The target is a bacterial acylphosphatase.

Target sequence: MKRVEATVQGYVQGVSFRYYTQREALRLGLTGWVRNESDGSVSVVAEGPEKNLNRLLDFLRYGPRMAVVKDVSAHWSSATTEFEDFTIRLV

Starting antibody Fv, numbered sequentially along each chain: VH: QVQLQESGPGLVKPSETLSLTCTVSGFSLIGSEWHWVRQAPGKGLEWLGVIVIGRLTKYNTPFTSRLTISVDTSKNQFSLKLSSVTAADTAVYYCARLSDEDPQHWGQGTLVTVSS VL: EIVLTQSPDFQSVTPKEKVTITCRASQSVYFLLHWYQQKPDQSPKLLIKHIDELESGIPSRFSGSGSGTDFTLTINSLEAEDAATYYCQQSFKWPLTFGQGTKLEIK

Structure prediction before any mutation:
């Protein structure tokens, strides 16, 4: 079990990015959250099997068809198991 | 109630430009995806392109050099221009508001024939 | 571009029978796979979005299933009004693409 903290840069807010991220994370059995940041980026924290986390990252690199993803940075660590669901967080 | 209606010439000569307009009533153009889809007689559906005002315009790969989609917000219309047409461009042309989340709306379609 | 391949191209079916139509994507479209019905001389109509979510007003005899690259439309107990051409469509990547269509006819 691993943890990834990702930051998605680009035109990624107001395009259903968080909704599709949540749906894909839940389909992959991942826990964590996704949030809009005040600088226009989207932050994702996800925990689960490394293979499924990589699949989530691949989804984030493309984004919903209305998004323009310019960069996805990722930081990997050991899972904390602190999450029970995958949620959309408000600022 | 939202309605979409295609209009334009039903006959276009080869090498000329096919020009269609979609008139939208009951709904503002801003904030939605406005698409063109065509269907050659007896064939399947072919996506042509999309415009989202102030956001993006995308064209299907075979059409990138010939296709222009534009908007006239004062008339609540969006339009299609397809240059250098051949008989292969004979089809029913649909305008549509497509969405994964909201109800979709389609025009009834208009047949355009490319013939001399 | 993502190619969607439907099977079969054509099927002649007796009323009340179960019908299945498959759609295979050339790469994963995740959950962004939808099904349309088109009757002669009509515009396409969205039946099912996101694999298995029925649109409002669509009879419960229609259902969808699948994941990733392999998807199925099912009609339980076919009715005469279901004679039409059916298309799958993906909305994951530009350009949007449709399957080639499956024509259902009543025997």

All structures and binding effects described here are computed, and none has been measured.

## Step 1: Positions 55 and 31

What happens with heavy-chain R55W and light-chain F31N?

Result: The variant is expected to be a much weaker binder. In the parent sequence, R55 hydrogen-bonds to target Y11, while F31 lies against target Y20, R23 and R27. No reliable pose emerges, so either loss could be responsible.

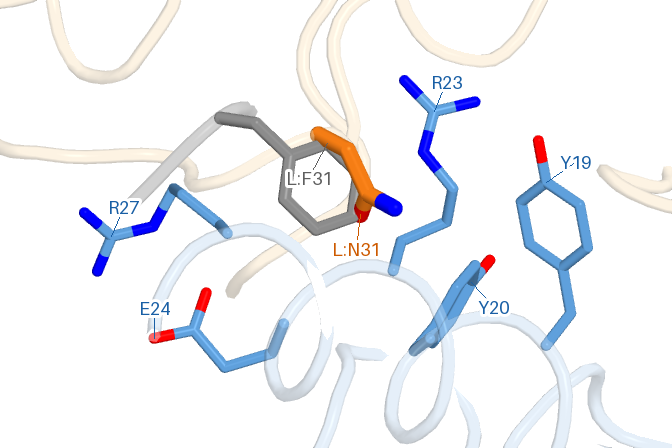
Light-chain F31N near target Y20, R23 and R27, with the old side chain gray, the new one orange and target residues blue. In every panel, a dashed line is a polar contact in that particular model; the text counts only contacts that most of the models share.

## Step 2: Positions 32 and 53

How do light-chain L32V and E53R fare?

Result: Predicted binding is about the same, and the parent sequence stays. Valine keeps leucine's contact with target Y20. Arginine turns a salt bridge with target R23 into a meeting of like charges, perhaps offset by its hydrogen bond to target Y19.

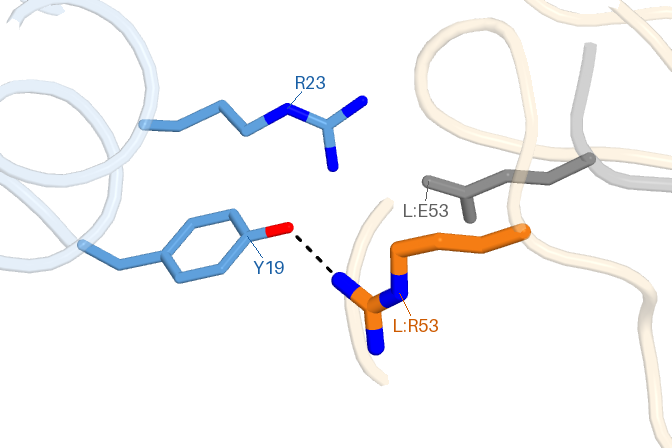
Light-chain E53R beside target Y19 and R23.

## Step 3: Positions 52 and 55

What do heavy-chain V52W and R55W do in CDR-H2?

Result: The pair is computed to be unfavorable. Both original residues touch target M66. Two tryptophans may be too bulky here, but the model cannot place them reliably.

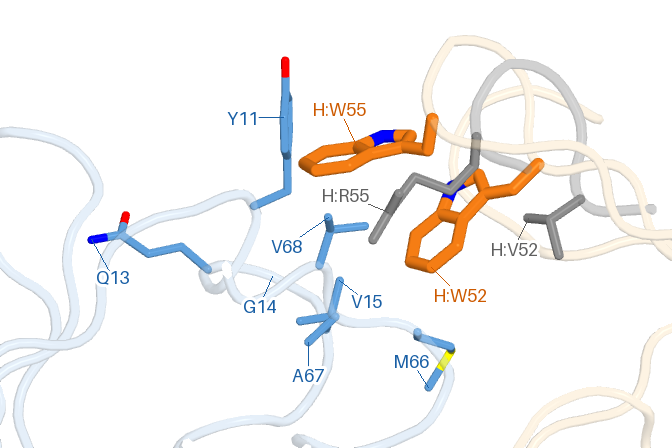
Heavy-chain V52W and R55W near target Y11 and M66.

## Step 4: Positions 33 and 92

What follows from heavy-chain E33D with light-chain F92M?

Result: A much weaker binder is expected. E33 forms a salt bridge with target R65, and F92 rests on target F59 and Y62. The shorter aspartate might not reach its partner, though the pose is uncertain and methionine may also contribute.

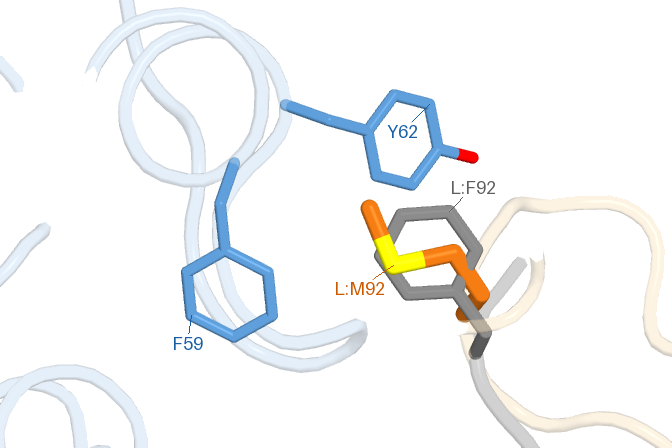
Light-chain F92M beside target F59 and Y62.

## Step 5: Positions 93 and 94

How does CDR-L3 respond to light-chain K93L and W94F?

Result: The pair is computed to be roughly neutral and is not kept. Leucine loses lysine's contact with target Y62 and only grazes target R65. Phenylalanine lacks tryptophan's hydrogen bond to that arginine's backbone, but added contact with target M66 may compensate.

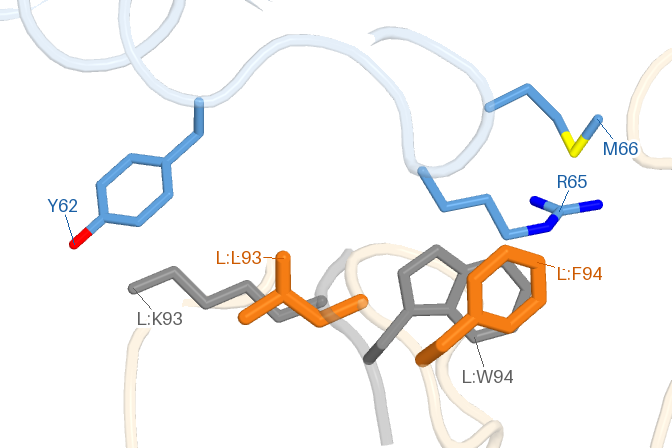
Light-chain K93L and W94F near target Y62, R65 and M66.

## Step 6: Positions 93 and 94

And what about light-chain K93R and W94Y?

Result: This variant is expected to be a much stronger binder and becomes the parent sequence. Arginine keeps the contact with target Y62 and adds hydrogen bonds to the target backbone at Y62 and G63. Tyrosine, like tryptophan, hydrogen-bonds to target R65, and it also reaches target M66. Combining packing with hydrogen bonding plausibly suits this loop, although neither replacement is tested alone.

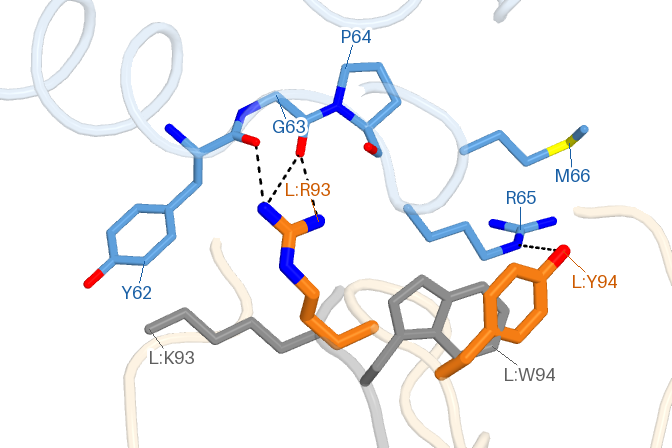
Light-chain K93R and W94Y along target Y62 through M66.

## Step 7: Positions 100 and 93

Where do heavy-chain D100S and light-chain R93K lead?

Result: Together they are computed to be strongly unfavorable. Serine preserves the hydrogen bond to target Y20 but loses the salt bridge to target R65. Lysine retains the backbone hydrogen bonds without packing against target Y62. Either loss may outweigh the contacts that light-chain F92 gains nearby.

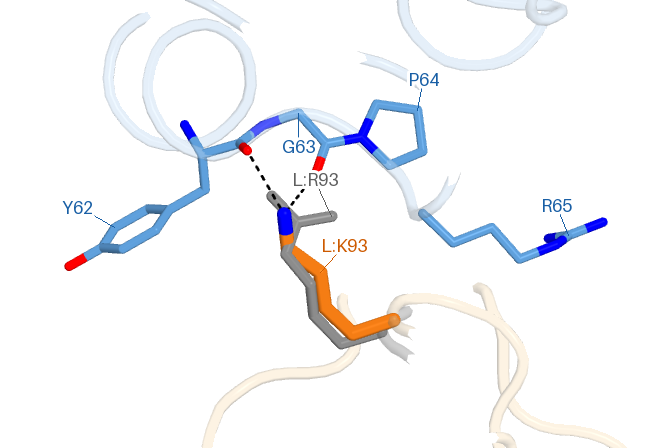
Light-chain R93K beside target Y62 and G63.

## Step 8: Position 92

What does light-chain F92I do alone?

Result: A stronger binder is expected, and I92 joins the parent sequence. Isoleucine gives up target F59, keeps target Y62 and forms a backbone-to-backbone hydrogen bond with target R65. Light-chain Q27 gains a hydrogen bond to target Y62, while light-chain Y94 loses its own to target R65. The smaller side chain may let the loop settle more favorably.

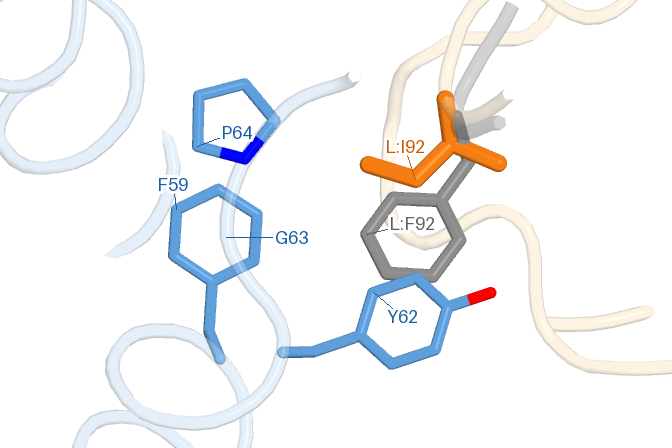
Light-chain F92I near target F59 and Y62.

## Step 9: Position 94

How does light-chain Y94K compare?

Result: The replacement is computed to be highly unfavorable. Tyrosine lies against target R65 and M66. Lysine removes that ring and could bring positive charge near the arginine, though there is no dependable pose to confirm this.

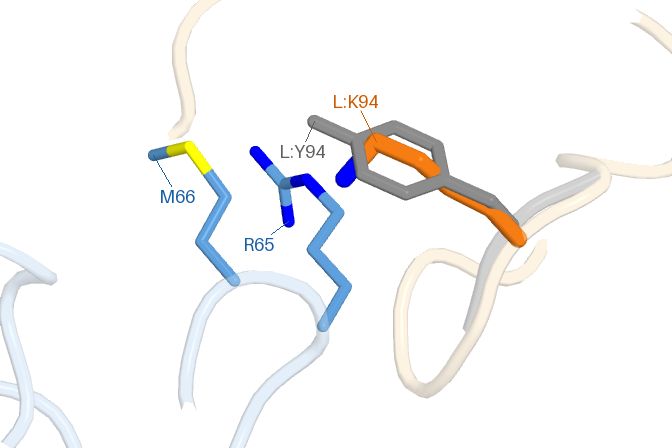
Light-chain Y94K laid onto the earlier pose, beside target R65 and M66.

## Step 10: Position 33

What is the effect of heavy-chain E33Q?

Result: The variant is expected to be a far weaker binder. Glutamine is about glutamate's size but lacks the charge for a salt bridge with target R65. This suggests that the charge matters, although the new contacts are uncertain.

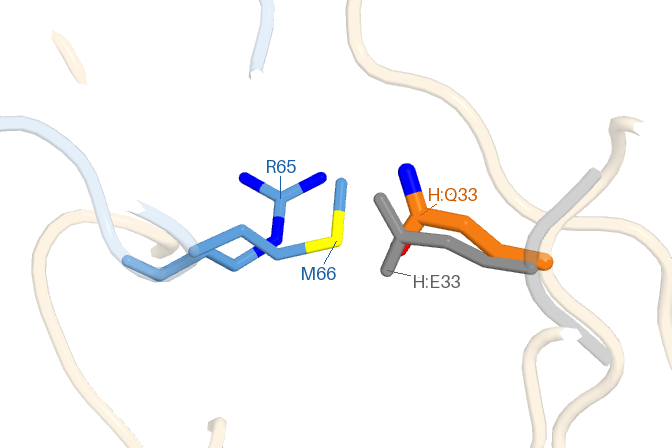
Heavy-chain E33Q laid onto the earlier pose, near target R65 and M66.

## Step 11: Position 53

What comes of light-chain E53Y?

Result: Computed binding is essentially unchanged, so the parent sequence stands. Tyrosine makes no lasting target contact, and the salt bridge to target R23 disappears, as does that between heavy-chain D100 and target R65. Both bridges appear dispensable here.

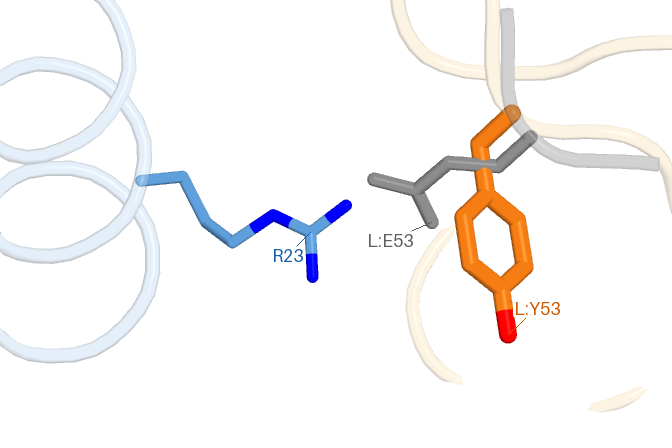
Light-chain E53Y with target R23.

## Step 12: Position 32

How does light-chain L32I fare?

Result: It is computed to be about neutral and is not adopted. Isoleucine touches target Y20 as leucine and valine do, suggesting that several aliphatic shapes fit.

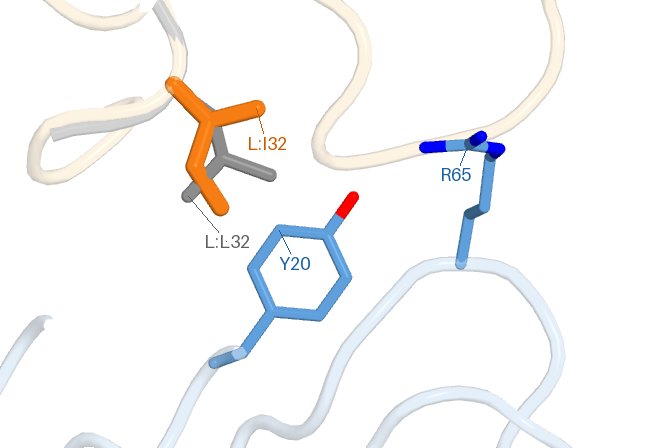
Light-chain L32I near target Y20 and R65.

## Step 13: Position 100

What does heavy-chain D100K do in CDR-H3?

Result: A weaker binder is expected. Aspartate engages target Y20 and R65, whereas lysine rests on target Y19. Heavy-chain E101 also loses a hydrogen bond to target S16. Given step 11, the cost probably involves more than the lost salt bridge.

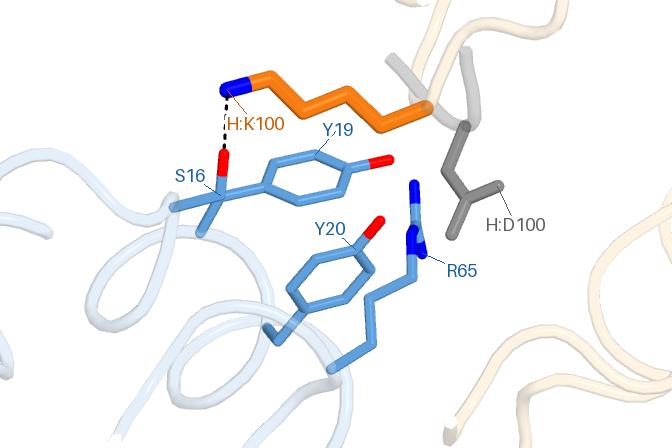
Heavy-chain D100K among target S16, Y19, Y20 and R65.

## Step 14: Positions 33 and 93

What if heavy-chain E33Y accompanies light-chain R93I?

Result: The combination is computed to be very unfavorable. Its pose is unresolved, but tyrosine cannot supply the salt bridge to target R65, nor can isoleucine's side chain hydrogen-bond to target Y62 and G63.

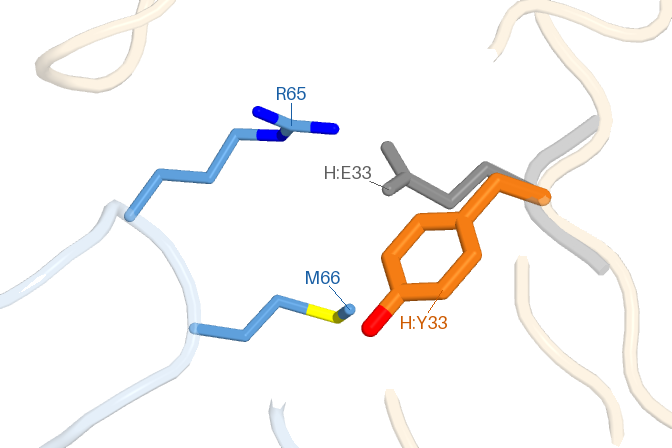
Heavy-chain E33Y laid onto the earlier pose, beside target R65 and M66.

## Step 15: Positions 33 and 93

And heavy-chain E33D with light-chain R93I?

Result: Again a much weaker binder is expected, with no trustworthy pose. Keeping a negative charge for target R65 does not rescue the pair. Aspartate's shorter reach, the loss of R93's hydrogen bonds, or both could explain this.

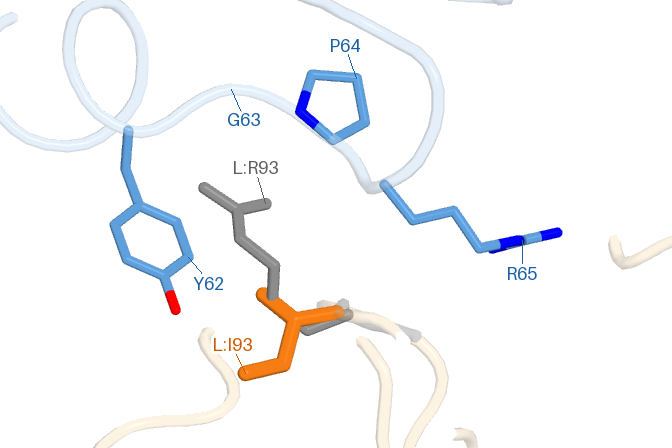
Light-chain R93I laid onto the earlier pose, near target Y62 and G63.

## Step 16: Positions 93 and 94

What happens with light-chain R93L and Y94F?

Result: These replacements are computed to be strongly unfavorable. Phenylalanine keeps the packing against target R65 and M66, while leucine loses the hold on target Y62 and G63. That points toward position 93 without isolating it, and light-chain D52 also loses a salt bridge to target R27.

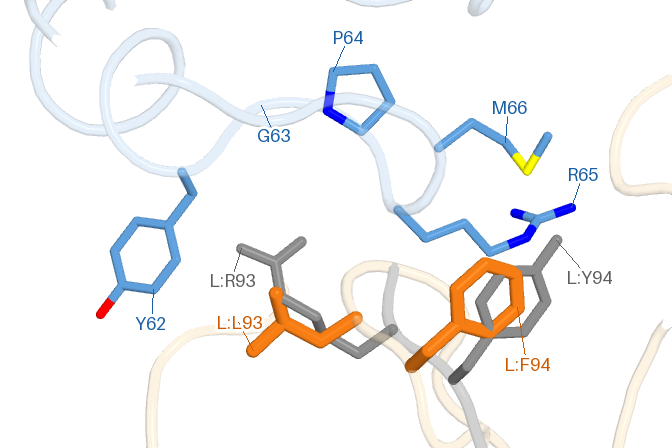
Light-chain R93L and Y94F along target Y62 through M66.

## Step 17: Positions 30 and 53

How do light-chain Y30F and E53D compare?

Result: The pair is computed to be favorable, and both enter the parent sequence. Phenylalanine keeps tyrosine's contacts with target F59 and Y62 and adds target D58. Aspartate has no stable target contact, and the same salt bridges vanish as in step 11. Improved ring packing is a plausible cause, but the two effects are not separated.

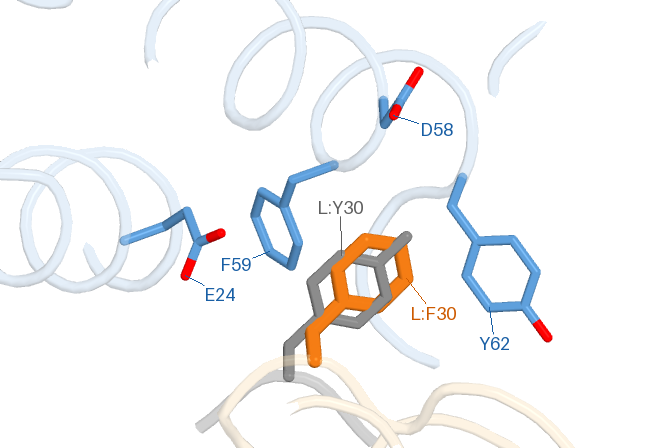
Light-chain Y30F near target D58, F59 and Y62.

## Step 18: Positions 30 and 94

What follows from light-chain F30H and Y94F?

Result: The variant is expected to be a much weaker binder. The more polar histidine loses contact with target D58, while F94 still lies against target R65 and M66. These modest contact changes do not explain so large a drop.

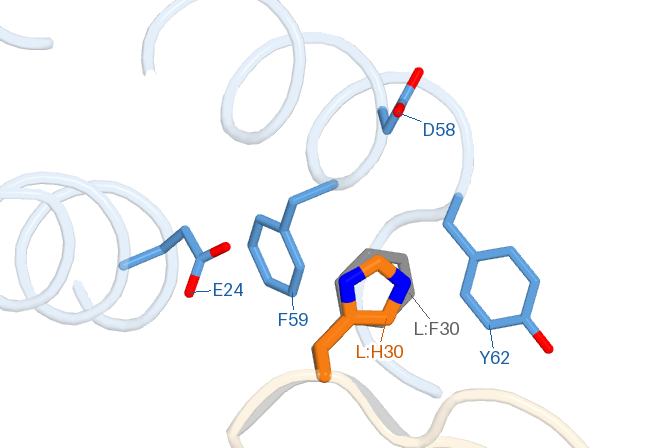
Light-chain F30H near target D58, F59 and Y62.

## What the predictions favor

The best design comes from step 17 and is expected to be a much stronger binder than the start. It carries light-chain Y30F, E53D, F92I, K93R and W94Y, with the heavy chain unchanged.

Final sequence: VH: QVQLQESGPGLVKPSETLSLTCTVSGFSLIGSEWHWVRQAPGKGLEWLGVIVIGRLTKYNTPFTSRLTISVDTSKNQFSLKLSSVTAADTAVYYCARLSDEDPQHWGQGTLVTVSS VL: EIVLTQSPDFQSVTPKEKVTITCRASQSVFFLLHWYQQKPDQSPKLLIKHIDDLESGIPSRFSGSGSGTDFTLTINSLEAEDAATYYCQQSIRYPLTFGQGTKLEIK

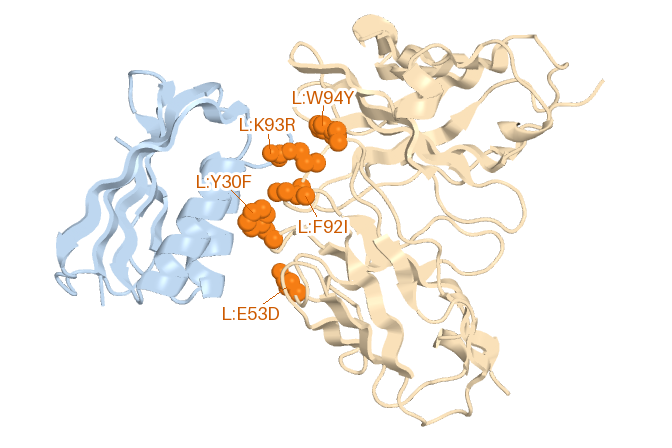
The final complex, with the target pale blue, the binder pale orange and side chains that differ from the start as orange spheres.

The predictions favor a close grip on the target from Y62 to M66. That means heavy-chain glutamate at 33 to pair with target R65, and light-chain isoleucine at 92, arginine at 93 and tyrosine at 94 for packing and hydrogen bonds to the target backbone. Against the target's helices, the favored design places phenylalanines at light-chain 30 and 31 and a hydrogen-bonding aspartate at heavy-chain 100. Light-chain 32 accepts several aliphatic residues, and light-chain 53 tolerates varied chemistry.

The predictions disfavor neutralizing heavy-chain E33 and placing lysine at heavy-chain 100 or light-chain 94. On the less direct evidence of paired replacements, they also discourage tryptophan at heavy-chain 55 and trading light-chain R93 for an aliphatic residue.